Scientist: The target is a phage gp6-like head-tail connector protein from Spartinivicinus: MLELNLVKKHLNIDEEITEDDAYVQVLIEAAIANFESTTQRPLVQDNPTDIAVVITREIEIGLLMLIGHWYNNRESVVIGGVVSELPLSTQTIWNKYRFKSL

The starting binder is a nanobody: DVQLVESGGGLVQPGGSLRLSCAASGFTFSIRYMGWFRQAPGKEREFIGAISVSGALTFYAVSEWGRFTISRDNSKNTLYLQMNSLRPEDTAVYYCAAAAEILYRGGGEPDYWGQGTLVTVSS

This is the structural model for those sequences.
Amino acid sequence: MLELNLVKKHLNIDEEITEDDAYVQVLIEAAIANFESTTQRPLVQDNPTDIAVVITREIEIGLLMLIGHWYNNRESVVIGGVVSELPLSTQTIWNKYRFKSL
Amino acid sequence: DVQLVESGGGLVQPGGSLRLSCAASGFTFSIRYMGWFRQAPGKEREFIGAISVSGALTFYAVSEWGRFTISRDNSKNTLYLQMNSLRPEDTAVYYCAAAAEILYRGGGEPDYWGQGTLVTVSS
């Protein structure tokens, strides 16, 4: 799954600077939850099942983009629903992993 | 050192409710696949349900019919099992389990187990 220091690198935060670590951890969890609730599929590291999606480089980039969006729009999160919307690029990625209707 | 400690078990009347907790330590809880199992006297350990790493998705054995709810609070390193409308056949030792792979209808095998908490449903 996403490591905190990888995410901090994406956000251009030095490893030594820990001021936002707790907030970034919350964003990591929220991004994973967003993937899982949107696709209705558990995100897993290396053990695929009928329903589980193994994290790919593409999904990792989608998560990082979503986290970056939320981190850079922190004031919007406090005010309301703008941050709850998926960026179009993230939406496109997540849609690839949704189950199709029968 | 990995520990899973269940609590909240006890004696309850039929139709009653209990909430079990599983406190976890010694590993990164937020990336672990978690589940609940139970073992009635003289029976094999039975899968109850599993939960995704974020807690957004839950999966239950078909026999549950909505009586049990699994949740997790990753900020507290705790897994929960809410049991409602309890019946005498729910009497068992309840186990919290952690795994390296998703615990979905026995898809994976747990690598860590709690010691269990006894739930007795009897008048």

How does it sit?

Colleague: All structures and outcomes here are computational predictions, not observations. With each chain numbered sequentially, CDR2 lies against a target helix, where binder Ser52 and Ser54 hydrogen-bond to target Glu36. Binder Leu57, Phe59, Tyr33 and Glu101 follow the adjoining target loop, and framework Asn74 reaches target Glu29.

Scientist: Taking that as the parent, what about the replacements Ser52 to Asn and Gly55 to Tyr?

Colleague: This candidate is inferior by the score. It has no reliable pose, so its contacts are unknown. Both positions lie by target Glu36, where larger side chains may disturb the serine's hydrogen bond.

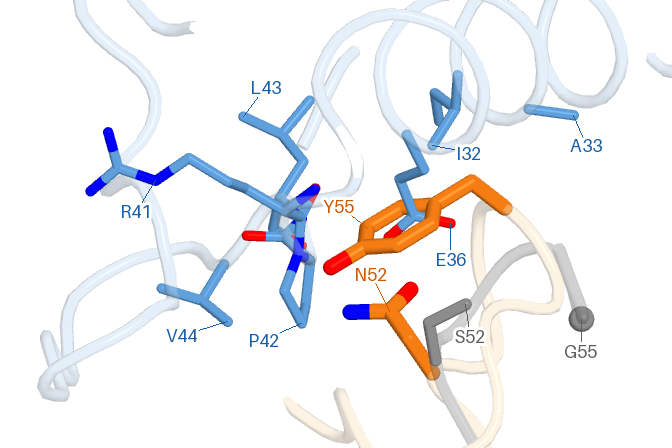
Ser52 to Asn and Gly55 to Tyr, overlaid on the parent's pose near target Glu36, with old side chains gray, new ones orange and target residues blue. Each close-up shows one of several predicted models, with close polar atoms joined by dashes; the description keeps to bonds found in a majority of the models.

Scientist: And Ser52 to Thr with Ser54 to Asn?

Colleague: Inferior by the score, with no dependable placement. Both replacements can still donate hydrogen bonds, but perhaps not with the geometry the serines offer target Glu36.

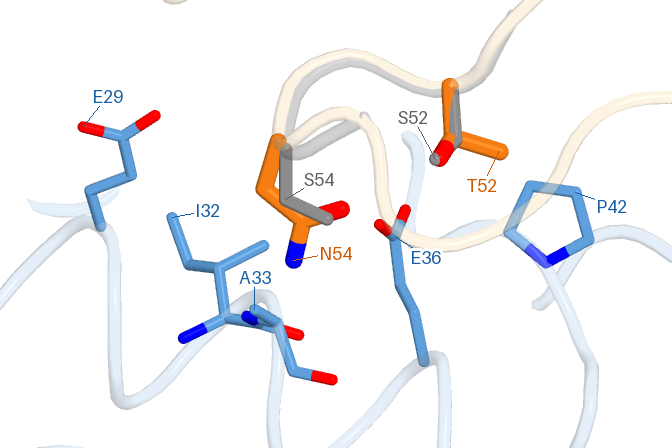
Ser52 to Thr and Ser54 to Asn, overlaid near target Ala33 and Glu36.

Scientist: Leu57 to Phe, with Tyr104 to Leu in CDR3?

Colleague: The pair scores as inferior, and its pose is uncertain. Leu57 nestles against target Glu36, Gln40, Arg41 and Pro42, where a rigid ring may fit poorly. Tyr104 only grazes target Ile51, but could also matter.

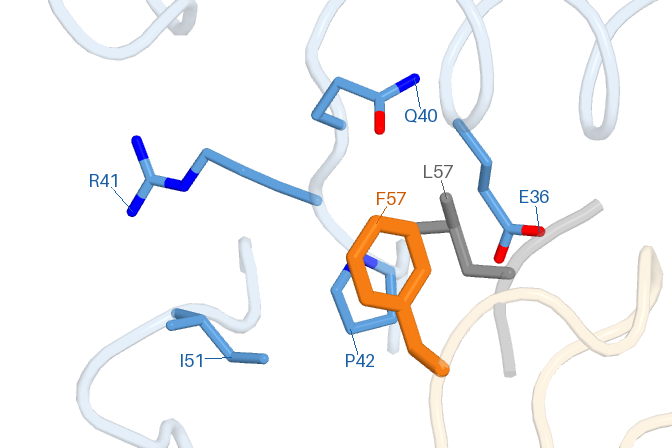
Leu57 to Phe beside target Gln40, Arg41 and Pro42.

Scientist: What do Glu101 to Ser and Gly106 to Arg do in CDR3?

Colleague: They give an inferior score and no trustworthy pose. Serine may be too short to keep glutamate's contact with target Asn47, while Gly106 has no stable contact to lose.

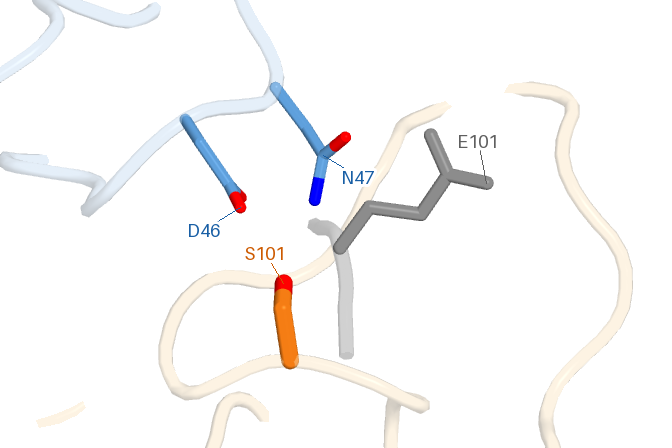
Glu101 to Ser, overlaid near target Asp46 and Asn47.

Scientist: Val53 to Asn with Tyr104 to Glu?

Colleague: By the score it is inferior, and its placement is unresolved. Val53 brushes target Met1, Ile32 and Leu43, as Tyr104 does target Ile51. Such greasy neighbours may poorly repay stripping water from an amide or a charge.

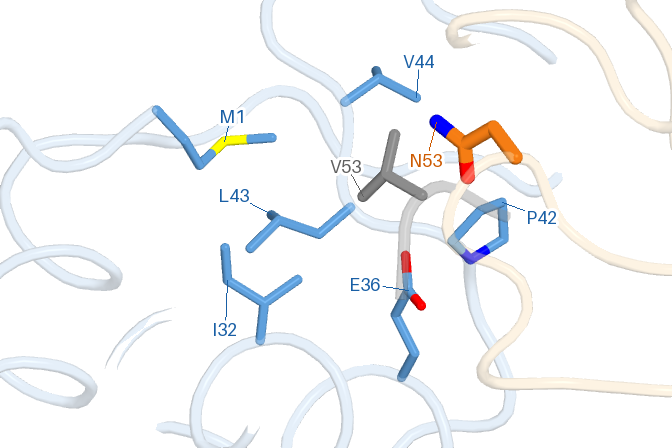
Val53 to Asn near target Met1, Ile32 and Leu43.

Scientist: How about Tyr33 to His in CDR1, with Ala56 to Val?

Colleague: Far superior by the score, this becomes the parent. Histidine still lies against target Val44, but hydrogen-bonds to the target backbone at Leu43 instead of Gln45. Valine extends alanine's contact with target Ala33 to Glu36 and Ser37, plausibly filling space along the helix. Elsewhere, binder Val53 gains target Met1, and Ser30 takes over from Asn74 against target Glu29. Neither replacement can be credited alone.

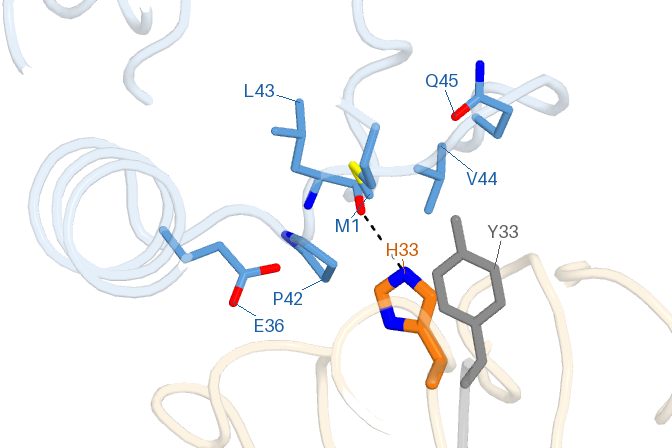
Tyr33 to His beside target Leu43, Val44 and Gln45.

Scientist: From there, His33 to Leu and Glu101 to His?

Colleague: The candidate is far superior by the score, and both replacements carry forward. Leucine gives up a hydrogen bond but keeps a hydrophobic contact with target Val44. Glu101 sat near the negative target Asp46, so histidine probably relieves repulsion while hydrogen-bonding to Asp46 and Asn47. The backbones of binder Ile31 and Ala100 also gain bonds to target Gln45, although Phe59 and Ser30 lose their packing.

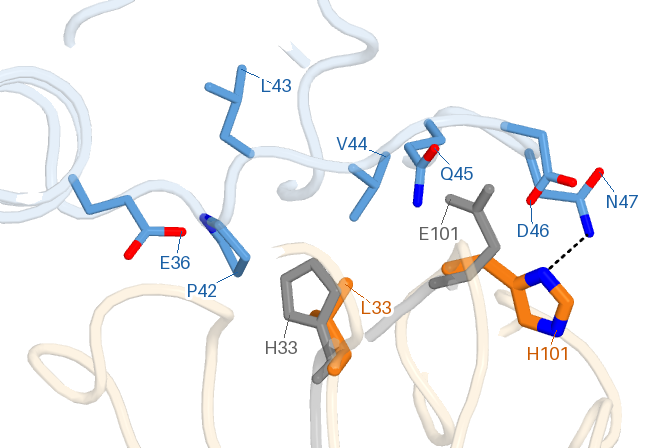
His33 to Leu and Glu101 to His near target Val44, Asp46 and Asn47.

Scientist: Ser30 to Tyr with Ser52 to His?

Colleague: That is far inferior to the new parent by the score, with no credible pose. Ser30 only skims target Glu29, whereas Ser52 bonds to target Glu36, where a ring may not fit.

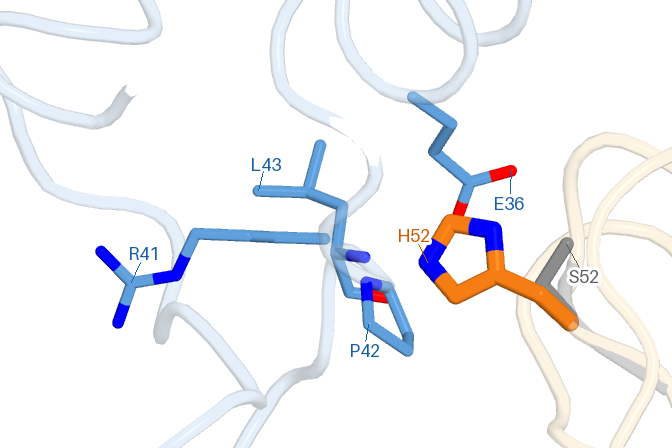
Ser52 to His, overlaid near target Glu36 and Pro42.

Scientist: Ile31 to Val with Ile102 to Leu?

Colleague: The score is essentially unchanged, so the parent stays. Valine keeps the contact with target Met1 and the backbone bond to Gln45. Leucine retains target Pro42, Ile51 and Ala52 but loses Thr49. Similar hydrophobic side chains seem tolerated, with packing gains and losses elsewhere perhaps cancelling.

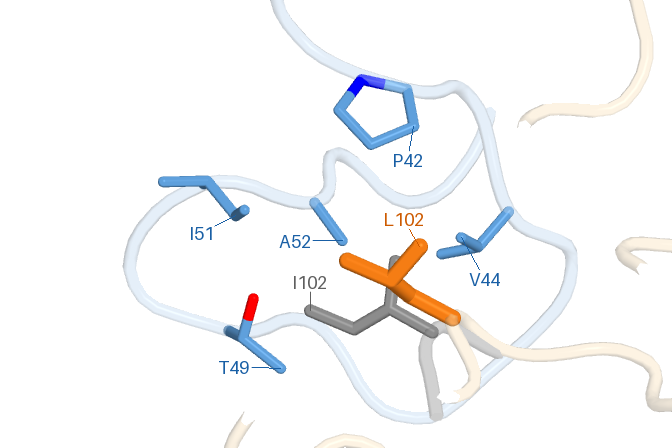
Ile102 to Leu among target Pro42, Thr49, Ile51 and Ala52.

Scientist: What about Leu33 to Tyr and Ala100 to Val?

Colleague: Together they are far inferior by the score. Tyrosine adds contact with target Pro42, but position 100 loses its backbone bond to target Asp46, and binder His101 loses its bonds to Asp46 and Asn47. The added bulk may shift CDR3 out of register.

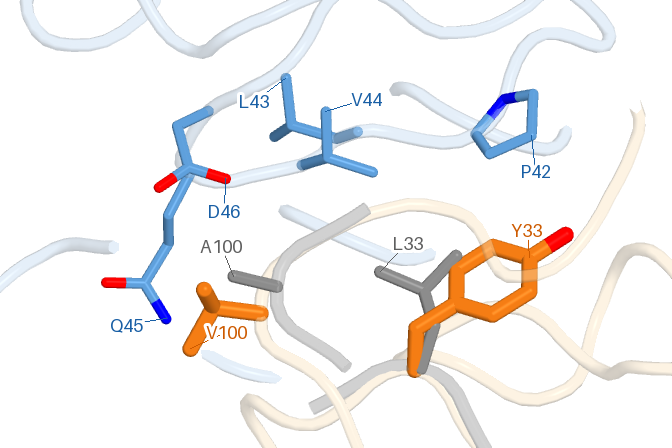
Leu33 to Tyr and Ala100 to Val along target Pro42 through Asp46.

Scientist: Arg32 to Leu with Ser52 to Asn?

Colleague: Far inferior by the score, and not reliably placed. Arg32 in CDR1 hardly reaches target Gln45, so disturbing Ser52's bond to target Glu36 seems the likelier cause.

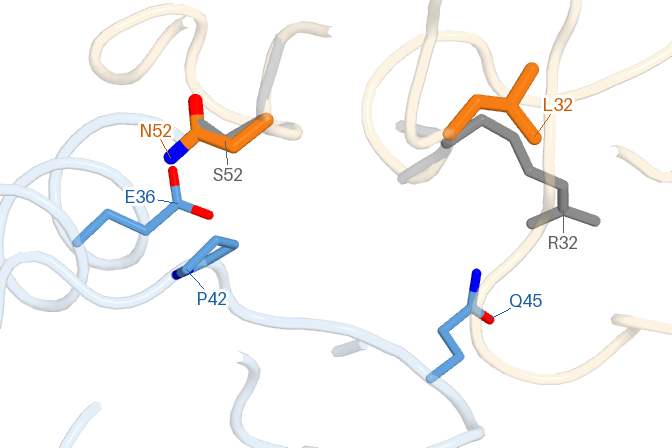
Arg32 to Leu and Ser52 to Asn, overlaid near target Gln45 and Glu36.

Scientist: Ala100 to Arg with Gly107 to Gln?

Colleague: This one is inferior by the score. Arginine keeps the backbone bonds and adds a salt bridge to target Asp46. However, position 107 loses its backbone bond to target Asn47, and binder His101 loses its hydrogen bonds. The new charge pair apparently cannot make up for that network.

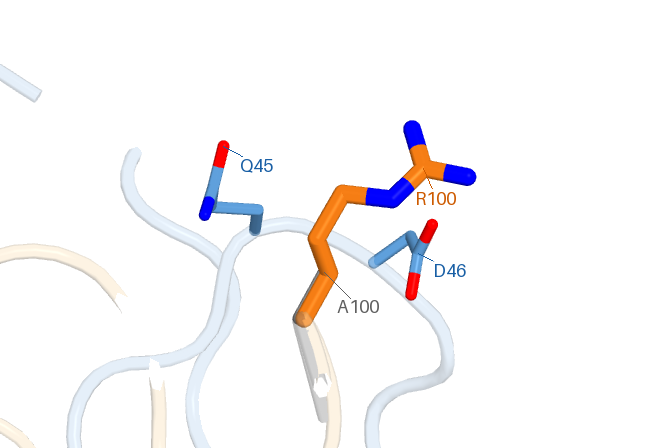
Ala100 to Arg beside target Gln45 and Asp46.

Scientist: Ser54 to Lys and Leu57 to Tyr?

Colleague: The score marks them far inferior, and no clear pose emerges. Ser54 sits against target Ile32 and Ala33 while bonding to Glu36. Lysine could complement that charge but may be too long, and tyrosine may crowd leucine's site.

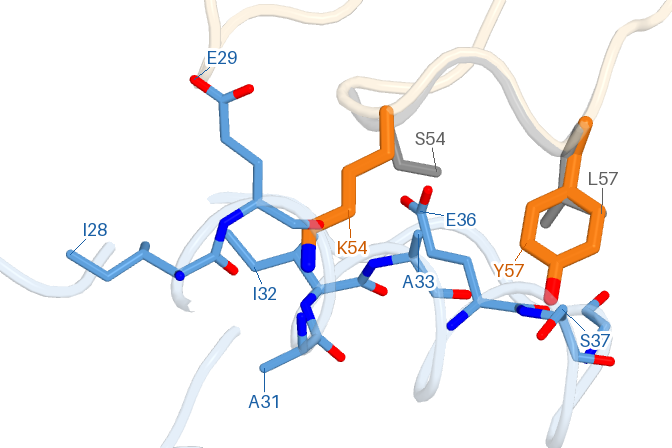
Ser54 to Lys and Leu57 to Tyr, overlaid near target Ile32, Ala33 and Glu36.

Scientist: Leu33 to Phe with Leu57 to Ile?

Colleague: It comes out inferior by the score. Isoleucine keeps the same target partners, while phenylalanine moves from target Val44 to Pro42. Binder Ile102 loses target Pro42 and Thr49, and His101 its bond to target Asn47, suggesting that the ring displaces CDR3.

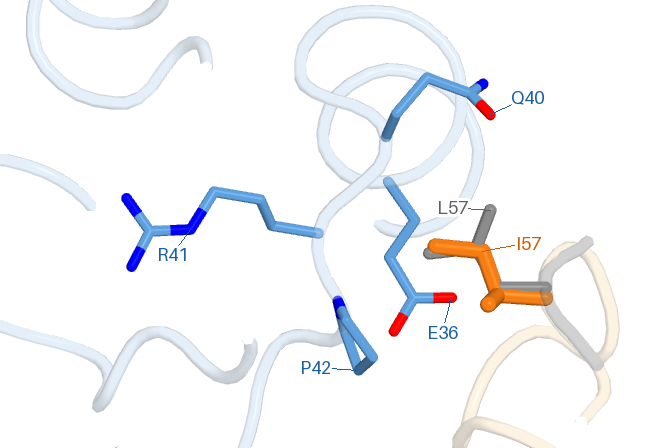
Leu57 to Ile against target Glu36, Gln40, Arg41 and Pro42.

Scientist: Ser52 to Val with Val56 to Leu?

Colleague: By the score, far inferior, and the pose is doubtful. Valine has no hydroxyl for target Glu36, and leucine may overfill the space by target Ala33 and Ser37.

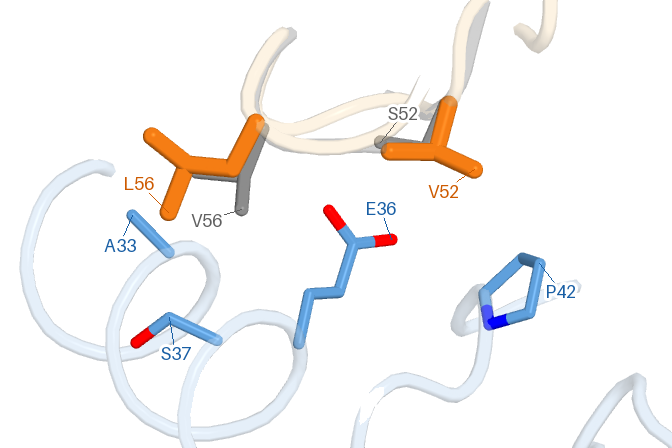
Ser52 to Val and Val56 to Leu, overlaid near target Ala33, Glu36 and Ser37.

Scientist: Ser52 to Leu with Gly106 to Tyr?

Colleague: This candidate scores as far inferior and lacks a settled pose. Leucine's side chain cannot hydrogen-bond to target Glu36. Gly106 only grazes target Thr49, but replacing it could restrict how CDR3 bends.

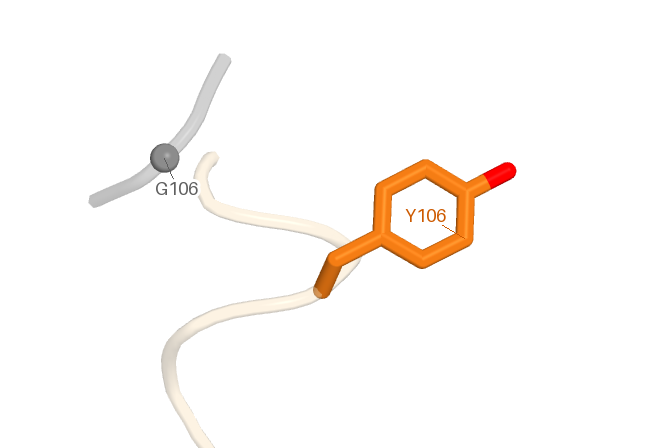
Gly106 to Tyr, overlaid on the parent's pose, with no target residue close enough to draw.

Scientist: Ser52 to Tyr with Leu57 to Ile?

Colleague: Far inferior by the score, without a dependable placement. Ile57 kept its contacts when paired with Phe33, so suspicion falls on the bulky tyrosine beside target Glu36.

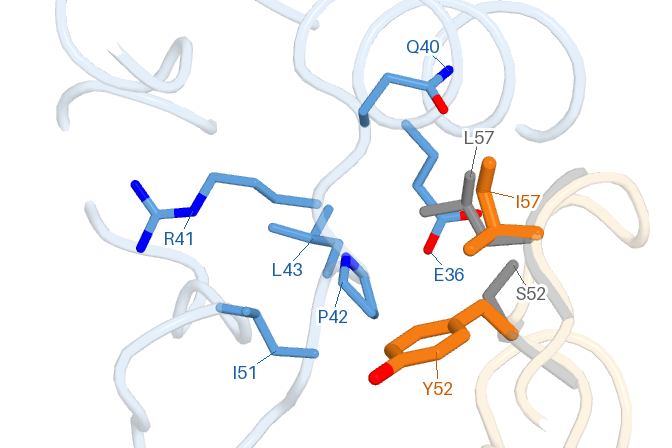
Ser52 to Tyr and Leu57 to Ile, overlaid near target Glu36 and Pro42.

Scientist: Gly55 to Arg with Ile102 to Leu?

Colleague: The result is far inferior by the score, with an uncertain pose. Leu102 was tolerated alongside Val31, which points toward arginine. Gly55's faint contact with target Glu36 explains little, though CDR2 may need glycine's backbone freedom.

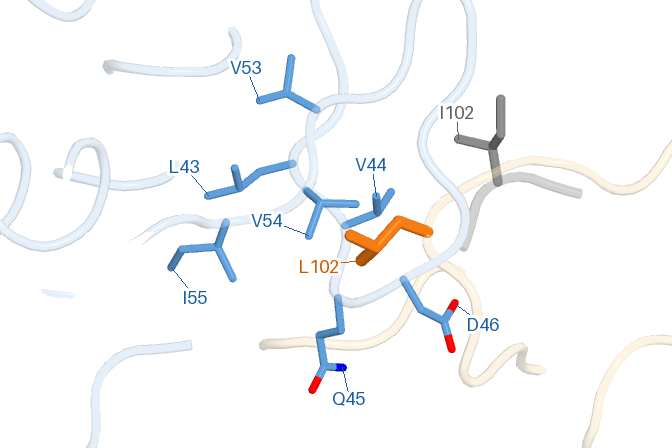
Ile102 to Leu, overlaid near target Leu43, Val44 and Gln45.

Scientist: Which design is best overall?

Colleague: The one carrying Tyr33 to Leu, Ala56 to Val and Glu101 to His, far superior to the start by the score and with a confidently predicted interface: DVQLVESGGGLVQPGGSLRLSCAASGFTFSIRLMGWFRQAPGKEREFIGAISVSGVLTFYAVSEWGRFTISRDNSKNTLYLQMNSLRPEDTAVYYCAAAAHILYRGGGEPDYWGQGTLVTVSS

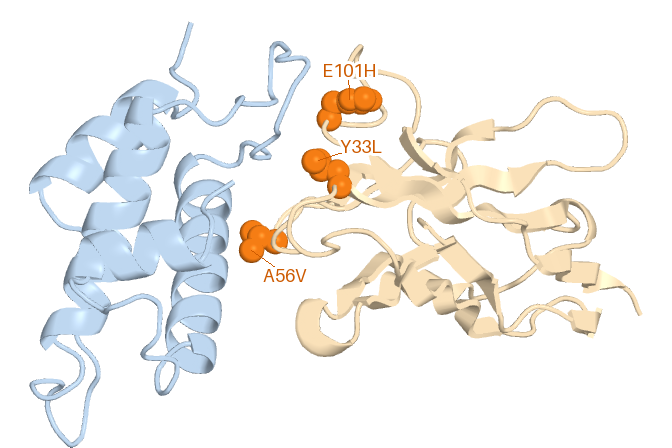
The final complex, with the target pale blue, the binder pale orange and the changed side chains Leu33, Val56 and His101 as orange spheres.

Scientist: So what does this target want from a binder?

Colleague: Replacements come in pairs here, so individual preferences are inferred. At the target helix, the predictions favor small hydroxyl side chains at binder positions 52 and 54 for target Glu36, glycine at 55, and aliphatic packing from Val56 and Leu57.

Along the target loop, they favor binder Leu33 against target Val44, a small Ala100 whose backbone pairs with target Gln45 and Asp46, and a non-acidic hydrogen-bonding partner, His101, for target Asp46 and Asn47. Binder Ile102 supplies hydrophobic packing, Arg105 a salt bridge to target Asp50, and Gly107 a backbone bond to target Asn47.

They disfavor enlarging binder positions 52, 54 or 55, placing negative charge beside target Asp46, and adding bulk at 33 or 100 at the cost of CDR3's hydrogen bonds.